User: The target is YozK, a DNA repair protein homolog from Bacillus subtilis: MTDYSQFPRENILCVDMKSFYASVSAVAMGLNPLTCYLAVVGNTDRQGSVVLAASPALKKDFGIKTGSRLFEIPEDPRIYIVNPQMKLFIRVSTEITKLFYRFVPEKCVHTYSID

The starting nanobody, numbered sequentially rather than by an antibody scheme, is: EVQLVESGGGVVQPGGSLRLSCAASGFTFRYHNMHWVRQAPGKGPEWVSSIDGYRGLTLYADSVKGRFTISRDNSKNTLYLQMNSLRPEDTALYYCARTDDIFFDPDEILAAIDYSSQGTLVTVSS

Predicted starting complex, target first:
Amino acid sequence: MTDYSQFPRENILCVDMKSFYASVSAVAMGLNPLTCYLAVVGNTDRQGSVVLAASPALKKDFGIKTGSRLFEIPEDPRIYIVNPQMKLFIRVSTEITKLFYRFVPEKCVHTYSID
Amino acid sequence: EVQLVESGGGVVQPGGSLRLSCAASGFTFRYHNMHWVRQAPGKGPEWVSSIDGYRGLTLYADSVKGRFTISRDNSKNTLYLQMNSLRPEDTALYYCARTDDIFFDPDEILAAIDYSSQGTLVTVSS
């Protein structure tokens, strides 16, 4: 990525924290983040726990999304359920930020994590 | 209500074999990486082996590689350690442990344990 002040804004990377957590977890487990079924759940020991992030395929094929409850997830051996990996998420977020600085001027880099 | 109960320890001669079991209850076993840890008398805990919950990926400490085999049966909520070619330096209290970390970083596993069993003594002596 280059200085986006010289390019149309549709070239700007936007990273949604919810989708990001599922993708990072999938990659860390050696899974394809686009095709795998993976949910990040706040506390896997509690069936009422909230899904914090869901892989795209899990949303599409099973209807499981952010805000779903653990008990709504089918007992399907293809579905990976993990706790939040905060050390991993922070490390990867830092590396992505370093990557942005290599492609765009520092003054053009903004935090995309949310909210 | 999470419980880990191990069994299978005992006294064995050098070169012998033992199989440890760890029965898990109070949680969904397949969601969690499981580990064996040992502690020799007068020493700190030493990570021995790990197995993930989904695909059976295994890791071993260099000191036991080729002699110990970790396995799990998710349908029985049970973790195993087959210990072959036992040596006197394998003498220790062995316990099973759970983490929710999806990495197998031996330097961090001991700090990431959220539940462990009480341990079963393995003594290797002639």
């Amino acid at each position: 990525m280059t200085d986006y002040s010289q390019f149309p804004r549709e070239n700007i990377l936007c990273v949604d924290m919810k989708s990001f957590y599922a993708s990072v977890s999938a990659v860390a487990m050696g899974l394809n983040p686009l095709t795998c079924y993976l949910a990040v759940v706040g506390n896997t020991d509690r069936q009422g726990s909230v899904v914090l992030a869901a892989s795209p395929a899990l949303k599409k094929d099973f209807g499981i999304k952010t805000g779903s409850r653990l008990f709504e997830i089918p007992e399907d051996p293809r579905i990976y359920i993990v706790n939040p990996q905060m050390k991993l998420f922070i490390r990867v977020s830092t590396e992505i930020t370093k990557l942005f600085y290599r492609f765009v001027p520092e003054k053009c880099v903004h935090t995309y994590s949310i909210d | 209500e999470v419980q880990l109960v191990e069994s299978g320890g005992g006294v064995v001669q050098p070169g012998g074999s033992l199989r440890l079991s760890c029965a898990a209850s109070g949680f969904t076993f397949r969601y969690h990486n499981m580990h064996w840890v040992r502690q020799a008398p007068g020493k700190g805990p030493e990570w021995v082996s790990s197995i993930d919950g989904y695909r059976g990926l295994t890791l071993y400490a260099d000191s036991v590689k080729g002699r110990f085999t970790i396995s799990r049966d998710n349908s029985k909520n049970t973790l195993y350690l087959q210990m072959n070619s036992l040596r006197p330096e394998d003498t220790a209290l062995y316990y099973c442990a759970r983490t929710d970390d999806i990495f197998f970083d031996p330097d961090e596993i001991l700090a990431a344990i959220d539940y462990s069993s009480q341990g079963t003594l393995v003594t290797v002596s002639s």

Advisor: All structures and binding outcomes here are computed predictions, not measurements.

User: The first step is E108A in the nanobody. Which way does binding move?

Advisor: Neither way: the prediction is equally poor. The nanobody has no reliable placement on the target with either residue, so there are no contacts to compare. The starting sequence remains the working design.

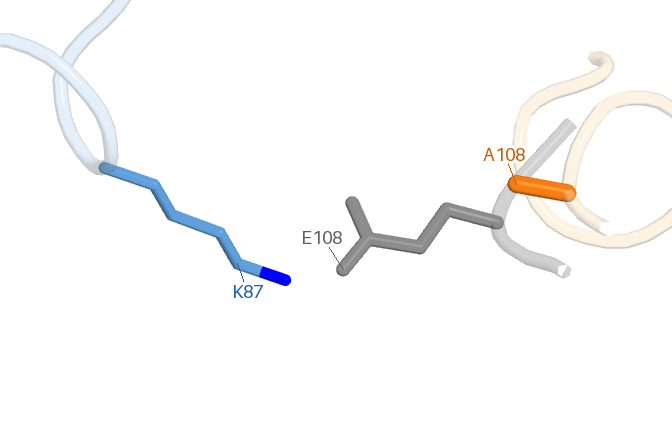
E108A is shown with target K87, the old side chain in gray, the new one in orange and the target residue in blue. Dashes in these pictures mark polar contacts in a single prediction; only those that persist from model to model count as bonds in the text.

User: Does F103T give a stronger binder, a weaker one, or no change?

Advisor: Essentially no predicted change. Trading the aromatic ring for a small polar side chain leaves the binding mode uncertain, and the mutation is dropped.

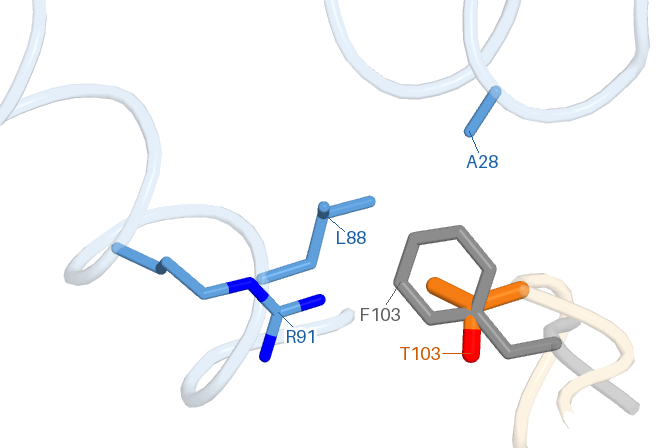
F103T is shown with target A28, L88 and R91.

User: Would F103T+E108D make the binder better?

Advisor: Probably not; it looks just as poor in the prediction. Shortening the acidic side chain alongside the threonine substitution still yields no convincing complex, so neither is kept.

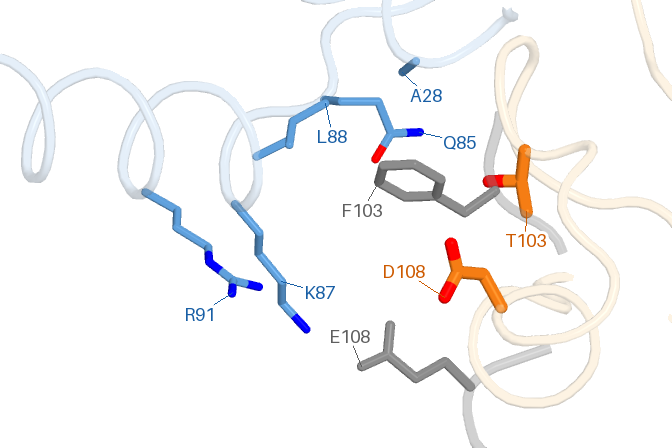
F103T+E108D is shown with target A28, Q85, K87, L88 and R91.

User: What does R30K do to binding?

Advisor: Predicted binding stays equally poor. One positive side chain replaces another, the placement remains unresolved, and the working design keeps R30.

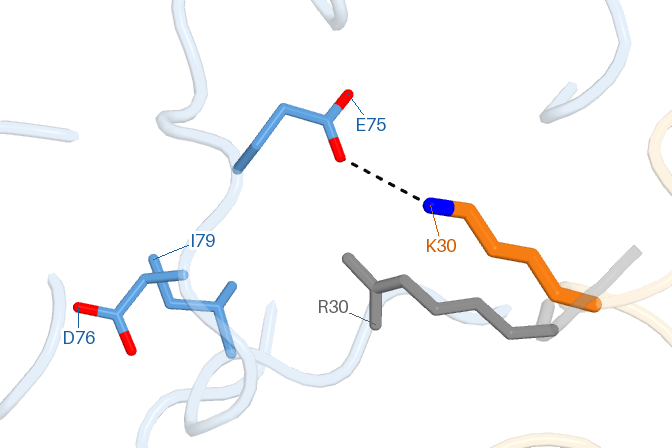
R30K is shown with target E75, D76 and I79.

User: Is D100N stronger, weaker or unchanged?

Advisor: A far stronger predicted binder, and the new working design. A defined complex appears, in which binder N100 lies against target N83 and hydrogen-bonds to it, while its backbone bonds to target Q85. Asparagine is about the size of aspartate but neutral, suggesting that a negative charge is costly here.

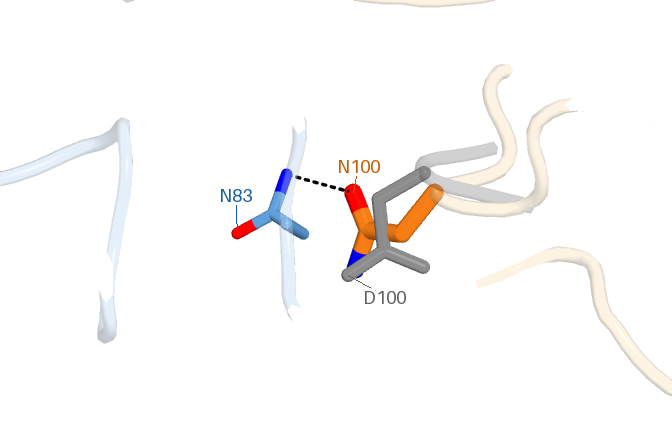
D100N is shown with target N83.

User: Would F103S improve on that?

Advisor: Probably not; the prediction is worse, so F103 stays. The phenylalanine grazes target L88, whereas serine only brushes target A28. Binder H32 also loses its hydrogen bond to target T44, and binder R55 shifts from target M29 to L31 and Y80. A small polar residue here may loosen the wider fit.

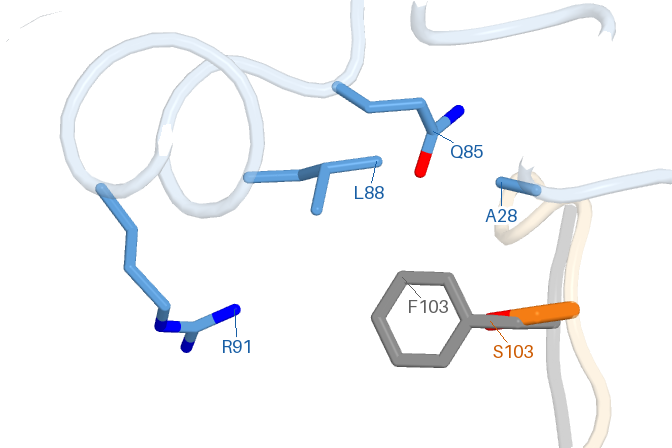
F103S is shown with target A28, Q85, L88 and R91.

User: In which direction does N100D+E108D take binding?

Advisor: Predicted binding deteriorates sharply, and the pair is discarded. In the working design, N100 engages target N83 and Q85, and E108 forms a salt bridge with target K87; the variant cannot be placed reliably. The restored charge at 100 is the likely cause, given the earlier D100N result, though this step does not separate the mutations.

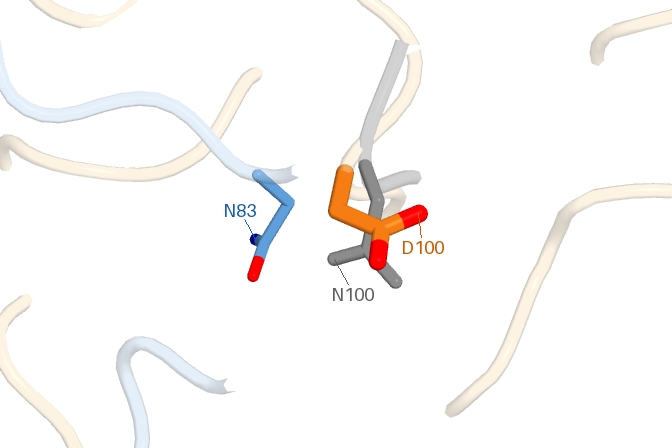
N100D is shown with target N83.

User: Where does E108S+A112S fall: stronger, weaker or the same?

Advisor: Slightly stronger in the prediction, so both enter the working design. The salt bridge from binder E108 to target K87 disappears, and neither serine makes a lasting target contact, nor does the original A112. That bridge seems dispensable, but the contacts do not explain the gain.

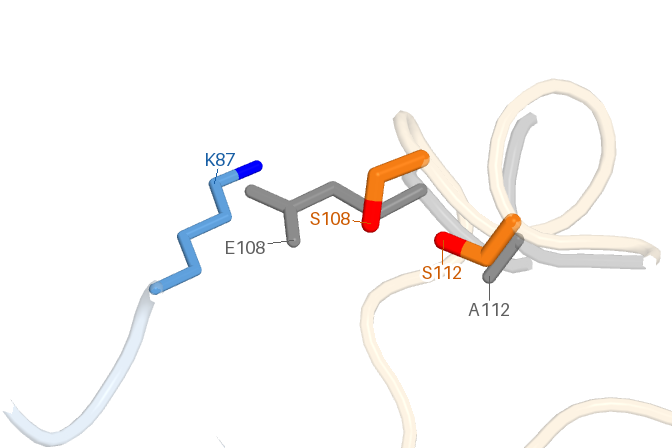
E108S+A112S is shown with target K87.

User: Would Y54L+N100H help?

Advisor: Probably not; it is predicted to be far worse and is rejected. Binder Y54 rests against target Y80 and I81 and hydrogen-bonds to the I81 backbone, while binder N100 holds target N83 and Q85. With both replaced, no dependable complex emerges. Losing tyrosine's ring and hydroxyl could be responsible, as could fitting a histidine ring at 100.

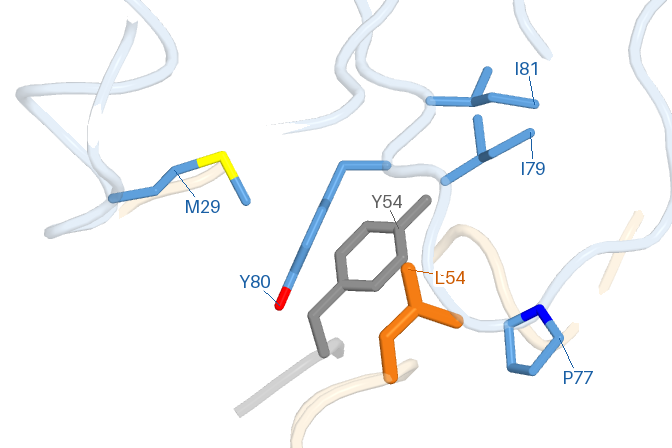
Y54L is shown with target M29, P77, I79, Y80 and I81.

User: How does binding respond to L57I+N100D?

Advisor: It falls steeply in the prediction, and neither is kept. Binder L57 has no consistent target contact to lose, whereas N100 engages target N83 and Q85. The binding mode becomes uncertain again, which points toward aspartate at 100 without clearing L57I.

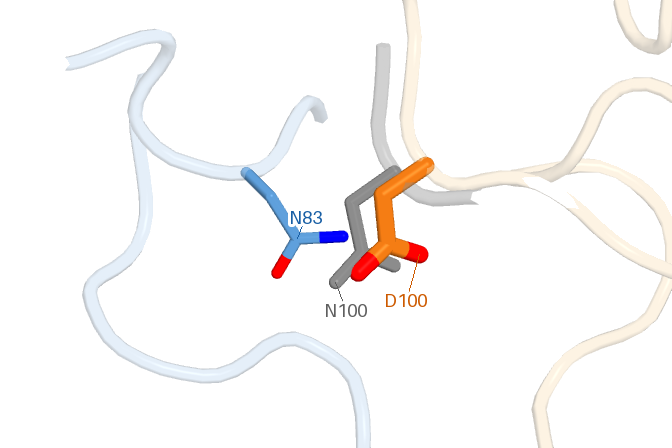
N100D is shown with target N83.

User: Is N100L a stronger binder, a weaker one, or neither?

Advisor: Neither; predicted binding is about the same, and N100 stays. Leucine gives up the hydrogen bond to target N83 but still lies against it and keeps the backbone bond to target Q85. Binder D114 also comes near the like-charged target D45. Leucine's tolerance suggests that avoiding negative charge at 100 matters more than the side-chain hydrogen bond.

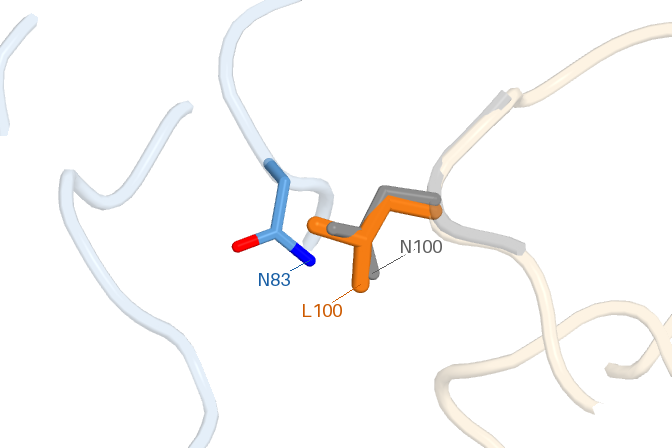
N100L is shown with target N83.

User: Would F103I make a better binder?

Advisor: Probably, yes. The prediction improves, and I103 joins the working design. Phenylalanine only skims target A28 and L88, while isoleucine nestles against both. Its compact, branched hydrocarbon seems to fit these nonpolar helix residues better than a flat ring does.

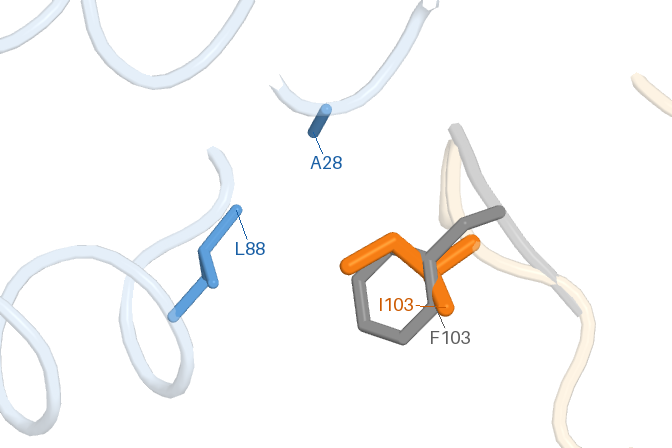
F103I is shown with target A28 and L88.

User: Which way does Y31L+Y54L move binding?

Advisor: Far downward in the prediction, so both tyrosines stay. At binder position 31, leucine preserves the contacts with target T44 and I81. At 54, it retains only target Y80, losing the packing with M29 and I81 and the bond to the I81 backbone. Leucine is shorter and lacks a hydroxyl, making Y54L the likelier cause, although it is not tested alone.

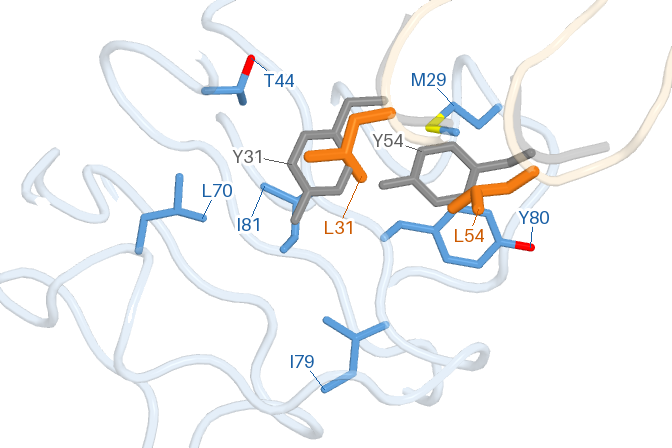
Y31L+Y54L is shown with target M29, T44, L70, I79, Y80 and I81.

User: How would you class I103T: stronger, weaker or unchanged?

Advisor: Weaker, by prediction, and I103 is retained. Threonine still meets target L88 but lets go of A28. Binder H32 loses its bond to target T44, binder Y54 stops packing against target I81, and binder R55 switches its hydrogen bond from the backbone of target M29 to that of A28. Threonine is branched too, so isoleucine's extra size and nonpolar surface probably matter.

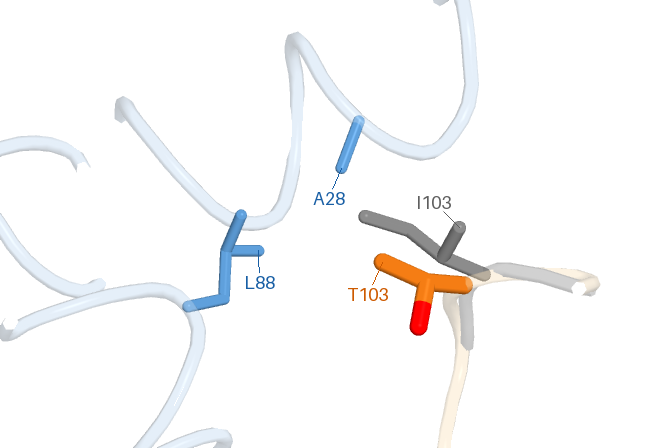
I103T is shown with target A28 and L88.

User: Would N100D+A111G be an improvement?

Advisor: Probably not; the modelled binding is worse, and the pair is dropped. This time aspartate preserves the contacts with target N83 and Q85, and binder position 111 has no stable target contact either way. Binder Y54 loses its packing with target I81, while binder R55 gains contacts with target Y80 and the G30 backbone. The cost of partly burying a charge would fit the other D100 variants, but glycine's flexibility may contribute.

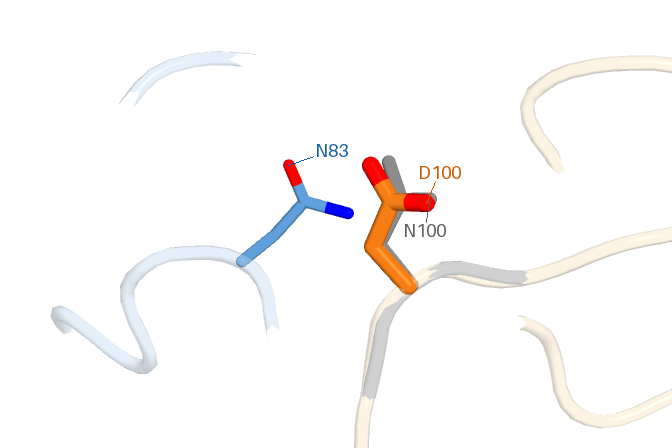
N100D is shown with target N83.

User: What direction does binding take with I102M?

Advisor: It is predicted to deteriorate greatly, so I102 stays. Isoleucine sits among target S25, A28, M29, V82 and Q85, with a backbone hydrogen bond to Q85. Methionine keeps all of this except A28, but the losses spread: binder I103 also leaves target A28, binder Y54 stops packing against target I81, and binder N100 loses its bond to target N83. The longer, flexible side chain may keep its neighbors from seating properly.

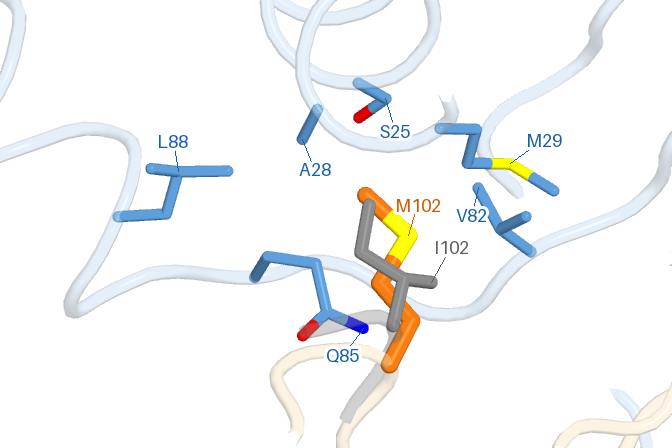
I102M is shown with target S25, A28, M29, V82, Q85 and L88.

User: Which design is best overall, and what does this target want from a binder?

Advisor: The best carries D100N+F103I+E108S+A112S: EVQLVESGGGVVQPGGSLRLSCAASGFTFRYHNMHWVRQAPGKGPEWVSSIDGYRGLTLYADSVKGRFTISRDNSKNTLYLQMNSLRPEDTALYYCARTNDIIFDPDSILASIDYSSQGTLVTVSS

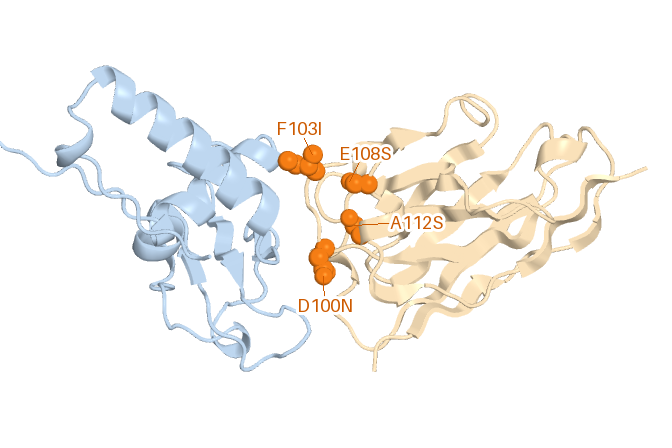
The whole final complex is shown with the target in pale blue, the binder in pale orange and the side chains that differ from the start as orange spheres.

Its predicted binding is far better than the start's, with moderate confidence in the interface.

The predictions favor a neutral residue at binder position 100, asparagine or leucine, lying against target N83 with its backbone bonded to Q85. They favor isoleucine at 102 and 103, covering the largely nonpolar patch around target A28, M29, V82 and L88. Tyrosine appears preferable at binder position 54, where it combines packing with a bond to the backbone of target I81, though that evidence comes from paired mutations.

Around this core, binder Y31 lies against target T44 and I81, binder H32 bonds to target T44, binder R55 engages target M29, and binder R98 forms a salt bridge with target D45. No step isolates their importance. The serines at 108 and 112 bring only a slight joint gain.

The predictions argue against aspartate at 100, methionine at 102, small polar residues at 103 and, less certainly, leucine at 54.